The target was molybdopterin converting factor subunit 1, from bacteria.

Target sequence: MIKVKLIYFSRIREVIGKSSEEISVKSKIVGDLIEELQDIGREYEVLKGKEFKVYFAVDQKLLTDLDSSICGAKEIAFFPPMTGG

Starting nanobody (both chains numbered sequentially): QVQLQESGGGLVQPGGSLRLSCAASGDLSNLDAMGWYRQSPGKQRELVATIFDDGDTFHVYSVKGRFTISRENAKNAWYLQMNSLKPEDTGVYYCHAGFRGGRDSWGQGTQVTVSS

Structure prediction before any mutation:
Amino acid sequence: MIKVKLIYFSRIREVIGKSSEEISVKSKIVGDLIEELQDIGREYEVLKGKEFKVYFAVDQKLLTDLDSSICGAKEIAFFPPMTGG
Amino acid sequence: QVQLQESGGGLVQPGGSLRLSCAASGDLSNLDAMGWYRQSPGKQRELVATIFDDGDTFHVYSVKGRFTISRENAKNAWYLQMNSLKPEDTGVYYCHAGFRGGRDSWGQGTQVTVSS
Repeated sequence: MIKVKLIYFSRIREVIGKSSEEISVKSKIVGDLIEELQDIGREYEVLKGKEFKVYFAVDQKLLTDLDSSICGAKEIAFFPPMTGG
Repeated sequence: QVQLQESGGGLVQPGGSLRLSCAASGDLSNLDAMGWYRQSPGKQRELVATIFDDGDTFHVYSVKGRFTISRENAKNAWYLQMNSLKPEDTGVYYCHAGFRGGRDSWGQGTQVTVSS
């Protein structure tokens, strides 16, 4: 279990209904974290990127690979596309 | 249509400061993300910082603590305050506007050169 702060921006904040939260998770990579969050509520489906691509940053480092490690991370941010491409 | 115009670039010594301005005009309905990107020679354009319509900001790690994005809603403008500039900050800086629904717009770019 790791304790991490999750931060939600813009449309993702609106869908999830929170600006941030601190939770304990067992996942070690971003993709597994997104699947683990599905157990909390259906609003977290937005993070799967089906409506629009979801970007994330681990400790302010912008990443796109779902295999990105979250081990040792203090915060993970999720946000919508900031460009149209 | 939306037009974006950057200003405030220039030549500065390492450790110096610059403030970039972006003025937006046109149809700003559903504006969601207002940002700054930069492109160094031979590299891809990269995000520097974004301010969202709700006021939240995100800065990439390489500029954390040195650059601050801000917005002036009454003037449809956003700014990048760049302090403690380093030679690696050299590049063309573009302002960017992203809208709900996926459309976006870019400025033409302003050159920032950090050199002794």

All structures and binding effects were predictions from modelled interfaces, not measurements.

Trial 1 made the edit F52Y in the nanobody's CDR2, where the phenylalanine lay against target F9, S10, F79, P80 and M82. The variant underperformed the parent sequence in silico and could not be placed reliably on the target. This largely nonpolar patch may have offered neither room nor a partner for the added hydroxyl.

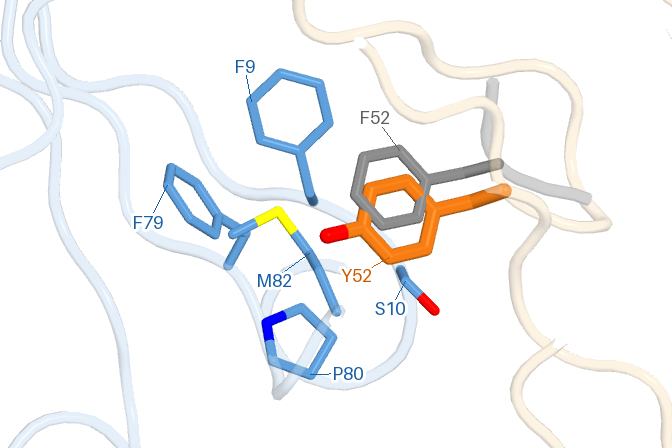
F52Y near target F9, S10, F79, P80 and M82, with the old side chain gray, the new one orange and target residues blue. Throughout, dashed lines are the polar contacts of just the one model drawn; the text goes by what most predictions agree on, which may be fewer bonds.

Trial 2 combined T50I and D56I in CDR2. T50 had rested on target M82, while D56 had touched target F9 and formed a salt bridge with R13. In silico, the pair underperformed, and its binding geometry was uncertain. Either isoleucine could have been too bulky for its site, but their effects were not separated.

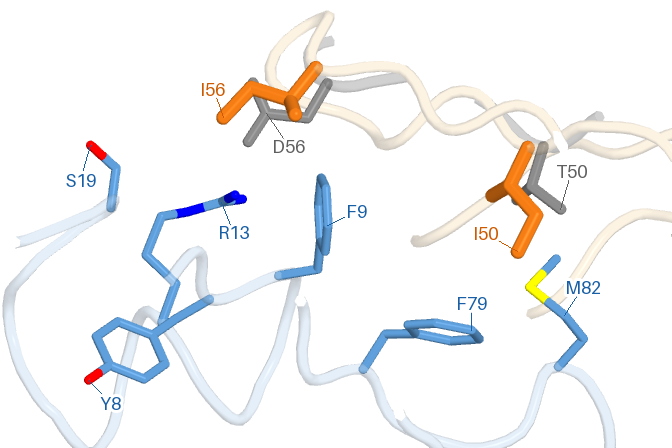
T50I and D56I with target Y8, F9, R13, S19, F79 and M82.

Trial 3 paired F52M with R100G in CDR3. F52 had covered the target's F9/F79 patch, and R100 had formed a salt bridge with target E14 while lying against the like-charged R11. This design also underperformed in silico, with no dependable pose. The loss of the ring, the loss of the ion pair or a looser CDR3 could each have contributed.

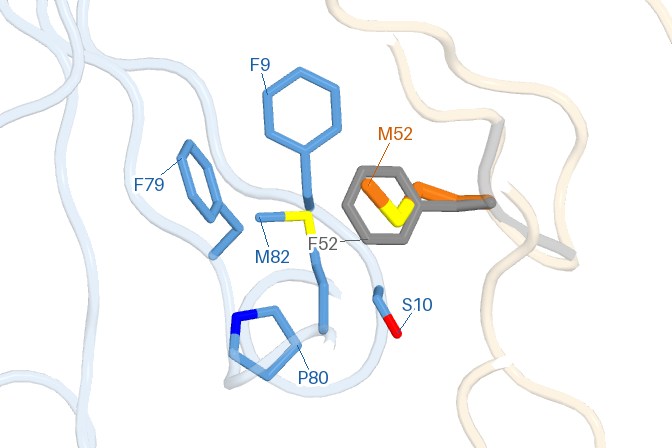
F52M, laid onto the earlier design's pose, with target F9, S10, F79, P80 and M82.

Trial 4 introduced D104E in CDR3. The aspartate had contacted target T83 and hydrogen-bonded to the backbone of G84, near the C-terminus. The parent sequence outperformed the variant in silico, and the new contacts could not be assigned. Since the charge was retained, the extra methylene may have put the carboxylate out of register with that backbone.

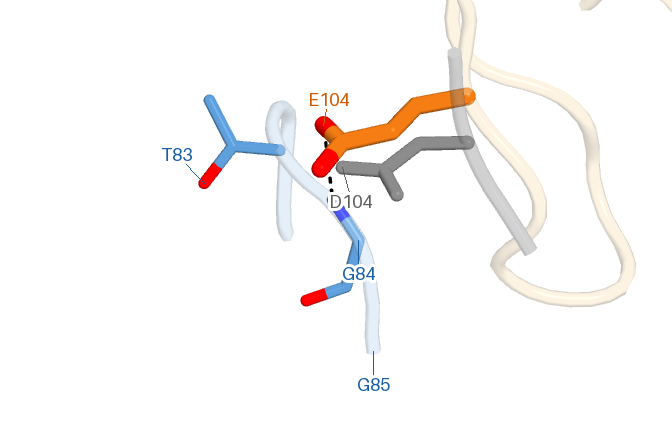
D104E beside target T83, G84 and G85.

Trial 5 tested F52V alone, replacing the ring that met target F9, S10, F79, P80 and M82. The edit underperformed in silico and left the complex poorly defined. Valine, though hydrophobic, was probably too short to span the patch.

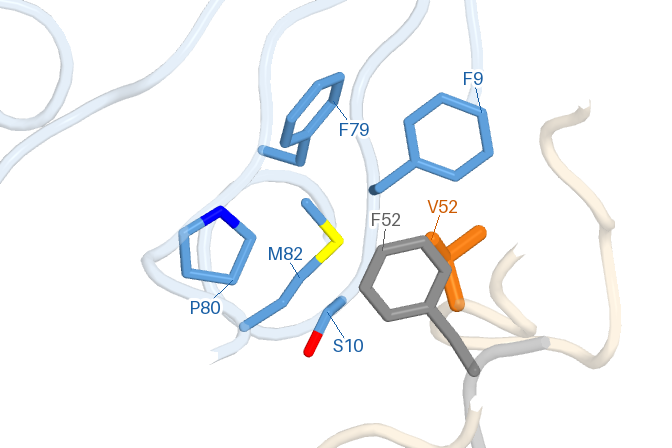
F52V, laid onto the earlier design's pose, with target F9, S10, F79, P80 and M82.

Trial 6 made D32E in CDR1, where the aspartate had hydrogen-bonded to target S10. The variant outperformed the parent sequence in silico and replaced it. E32 kept the hydrogen bond and added a salt bridge with target R11. The longer side chain apparently reached this helical arginine without giving up the neighboring serine.

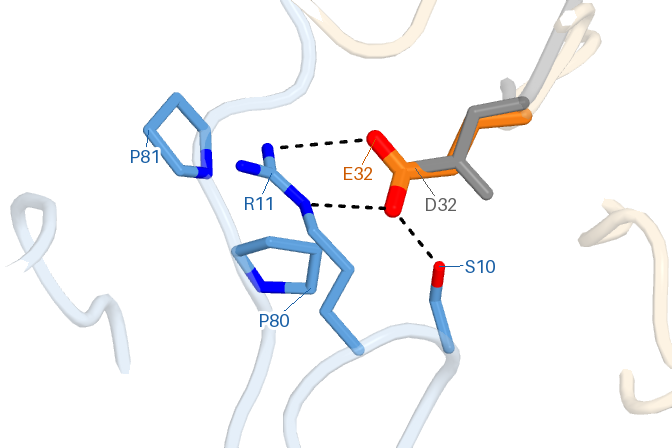
D32E with target S10, R11, P80 and P81.

Trial 7 introduced D54W in CDR2, at an aspartate that had formed a salt bridge with target R13. It underperformed by a wide margin in silico, and no trustworthy pose emerged. Tryptophan removed the complementary charge and added considerable bulk, either of which could have disturbed the loop's fit.

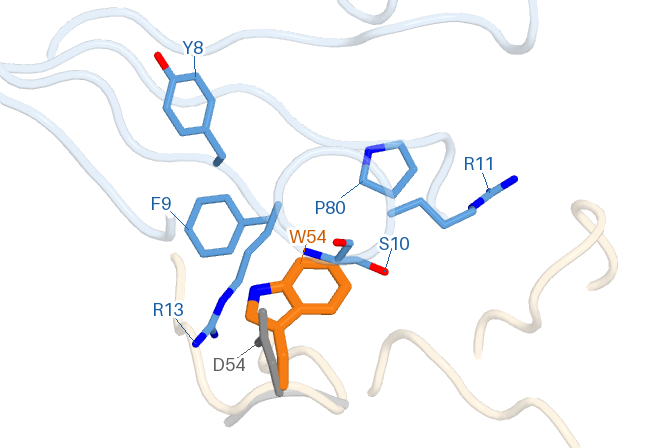
D54W, laid onto the earlier design's pose, with target Y8, F9, S10, R11, R13 and P80.

Trial 8 revisited F52Y, now alongside E32, with F52 still seated on the target's F9/F79 patch. In silico the variant underperformed heavily, and its placement was again uncertain. The added salt bridge in CDR1 evidently did not offset a hydroxyl at this position.

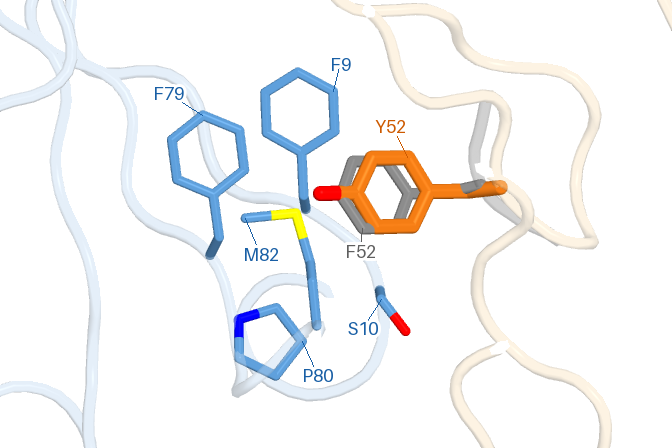
F52Y with target F9, S10, F79, P80 and M82.

Trial 9 made D56Y, replacing the aspartate that touched target F9 and paired with R13. The parent sequence far outperformed it in silico, and the variant had no well-defined binding mode. A large ring may not have fitted between those target side chains, and it also removed the negative charge.

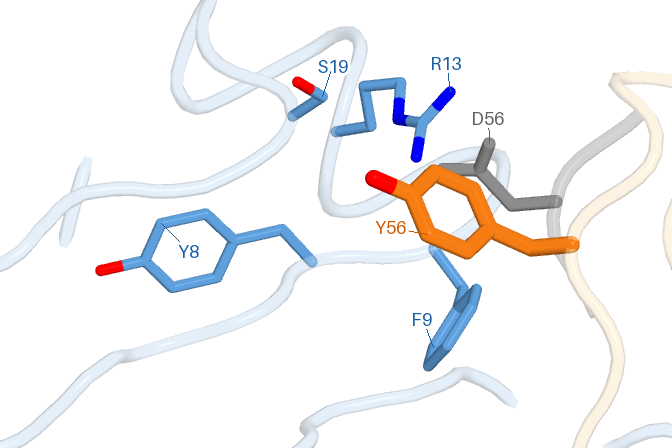
D56Y near target Y8, F9, R13 and S19.

Trial 10 tested F58L in CDR2, where the phenylalanine lay across target F9, A57, Q60 and F79. This edit underperformed severely in silico and gave no reliable complex. Leucine preserved hydrophobicity but probably lacked the flat surface needed against the aromatic residues of the target's strands.

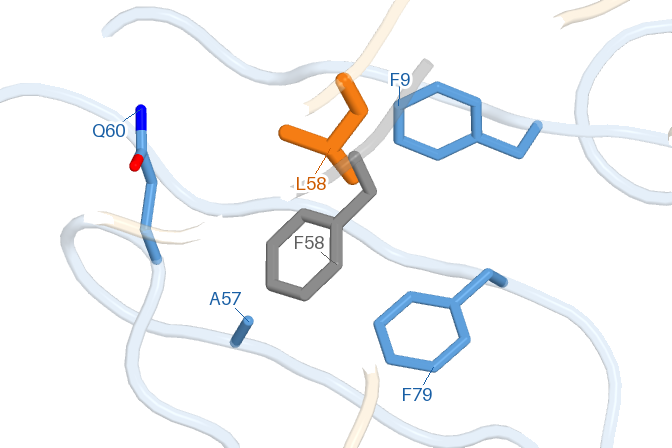
F58L with target F9, A57, Q60 and F79.

Trial 11 combined D53R in CDR2 with G102S in CDR3. D53 had only grazed target S10, and G102 had made marginal contact with target G84. Together the edits strongly underperformed in silico, leaving the pose unresolved. An arginine might have been repelled by target R11 and R13, or serine might have restricted a backbone shape that glycine allowed. Neither was tested alone.

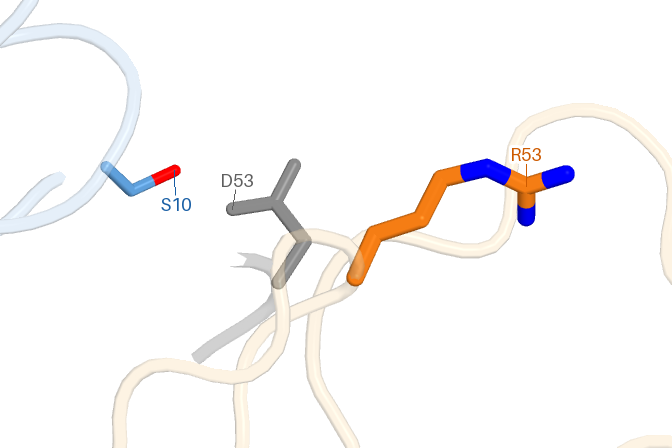
D53R beside target S10.

Trial 12 introduced F58M, again replacing the ring over target F9, A57, Q60 and F79. The variant underperformed by a large margin in silico, and its contacts could not be established. As with leucine, a nonaromatic side chain seemed a poor substitute, even one flexible enough to adapt its shape.

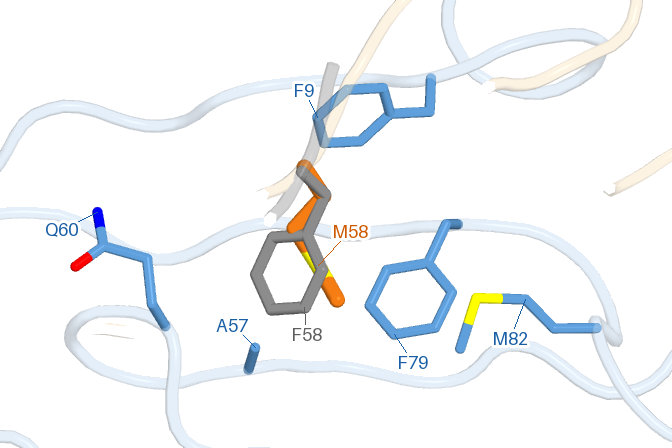
F58M with target F9, A57, Q60, F79 and M82.

Trial 13 made M34L in CDR1, at a residue with no persistent target contact. It outperformed the parent sequence in silico and was carried forward with E32. L34 likewise stayed clear of the target, and the nanobody's framework residue L47 lost its contact with target M82. The contacts did not explain the gain, which may have come from packing within the nanobody.

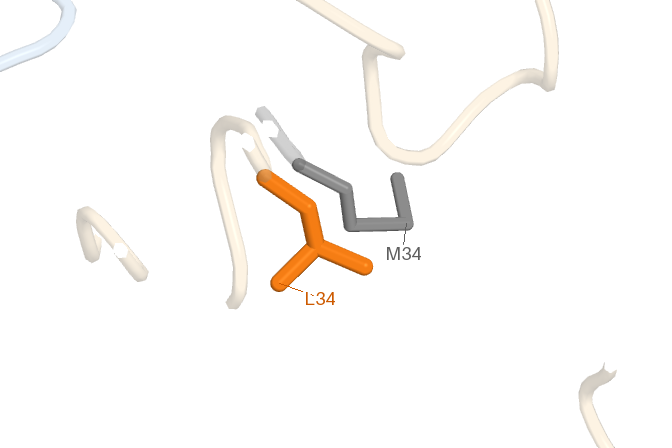
M34L, with no target residue close enough to be drawn.

Trial 14 tested D56T. The aspartate had leaned on target F9 and R13 and formed a salt bridge with the latter. The variant performed about as well as the parent sequence in silico and was not adopted. T56 kept the F9 contact but lost those with R13. The salt bridge therefore appeared dispensable, perhaps because the nanobody's D54 also served R13, and size became a likelier explanation than charge for the tyrosine result.

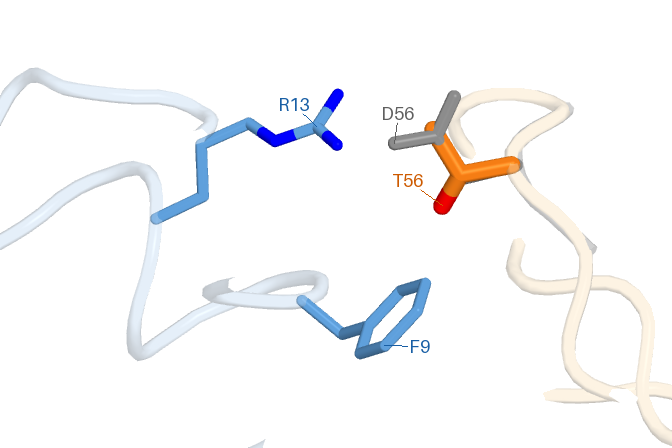
D56T with target F9 and R13.

Trial 15 introduced G98H in CDR3, where the glycine had only brushed target M82. The design underperformed in silico. H98 nevertheless settled against target M82 and T83, and the nanobody's L47 regained its contact with M82. The added contacts did not account for the outcome, though histidine may have strained the loop or become buried without a polar partner.

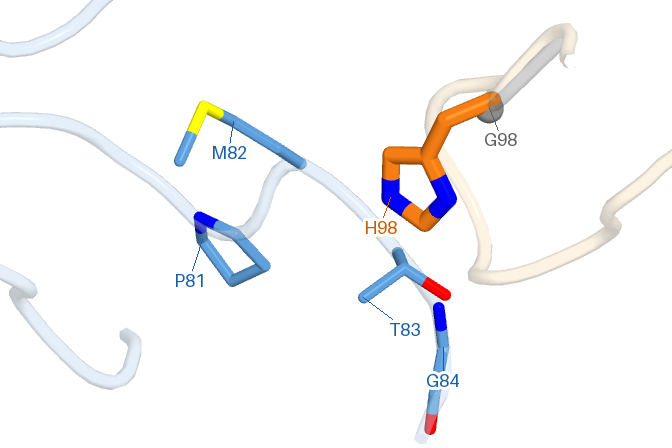
G98H beside target P81, M82, T83 and G84.

Trial 16 paired L31F in CDR1 with T50V in CDR2. L31 had made no lasting target contact, whereas T50 had rested on target M82. The variant far outperformed the parent sequence in silico, and both edits were kept. F31 remained off the interface and V50 stayed on M82. Nanobody residues A33 and L47 gained contacts with M82, and F52 with target P80. Exchanging a hydroxyl for a methyl may have suited the methionine without adding isoleucine's bulk, and F31 may have supported CDR1, but neither edit could be credited alone.

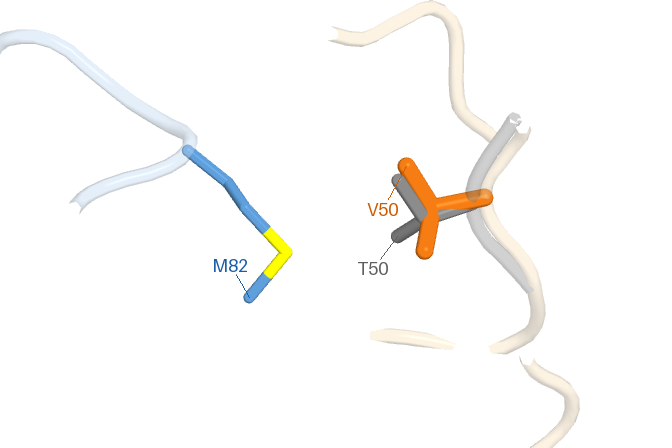
T50V beside target M82.

The best design overall carried L31F, D32E, M34L and T50V. It far outperformed the starting nanobody in silico, and its interface was predicted with confidence.

Final sequence: QVQLQESGGGLVQPGGSLRLSCAASGDLSNFEALGWYRQSPGKQRELVAVIFDDGDTFHVYSVKGRFTISRENAKNAWYLQMNSLKPEDTGVYYCHAGFRGGRDSWGQGTQVTVSS

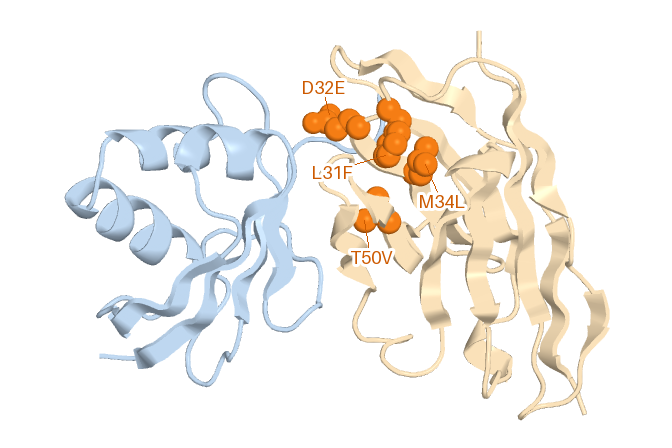
The final complex, with the target pale blue, the nanobody pale orange and side chains that differ from the start as orange spheres.

Overall, the predictions favored phenylalanine at nanobody positions 52 and 58, covering the target surface around F9 and F79. They also favored a nonpolar setting for target M82, supplied by the nanobody's A33, L47, V50 and F52. At the polar edge, the preferred design placed acidic side chains opposite the target's arginines, with E32 reaching R11 and D54 pairing with R13, while position 56 accepted a small polar residue, charged or not. It retained the nanobody's R100 against target E14, the short D104 against the backbone of target G84, and backbone hydrogen bonds from H59 and Y61 to target Q60. Positions 31 and 34 carried hydrophobic residues whose contribution, if any, appeared indirect. The predictions disfavored a hydroxyl on the ring at 52, nonaromatic replacements at 52 or 58, large rings at 54 or 56, a longer acid at 104 and histidine in place of the glycine at 98.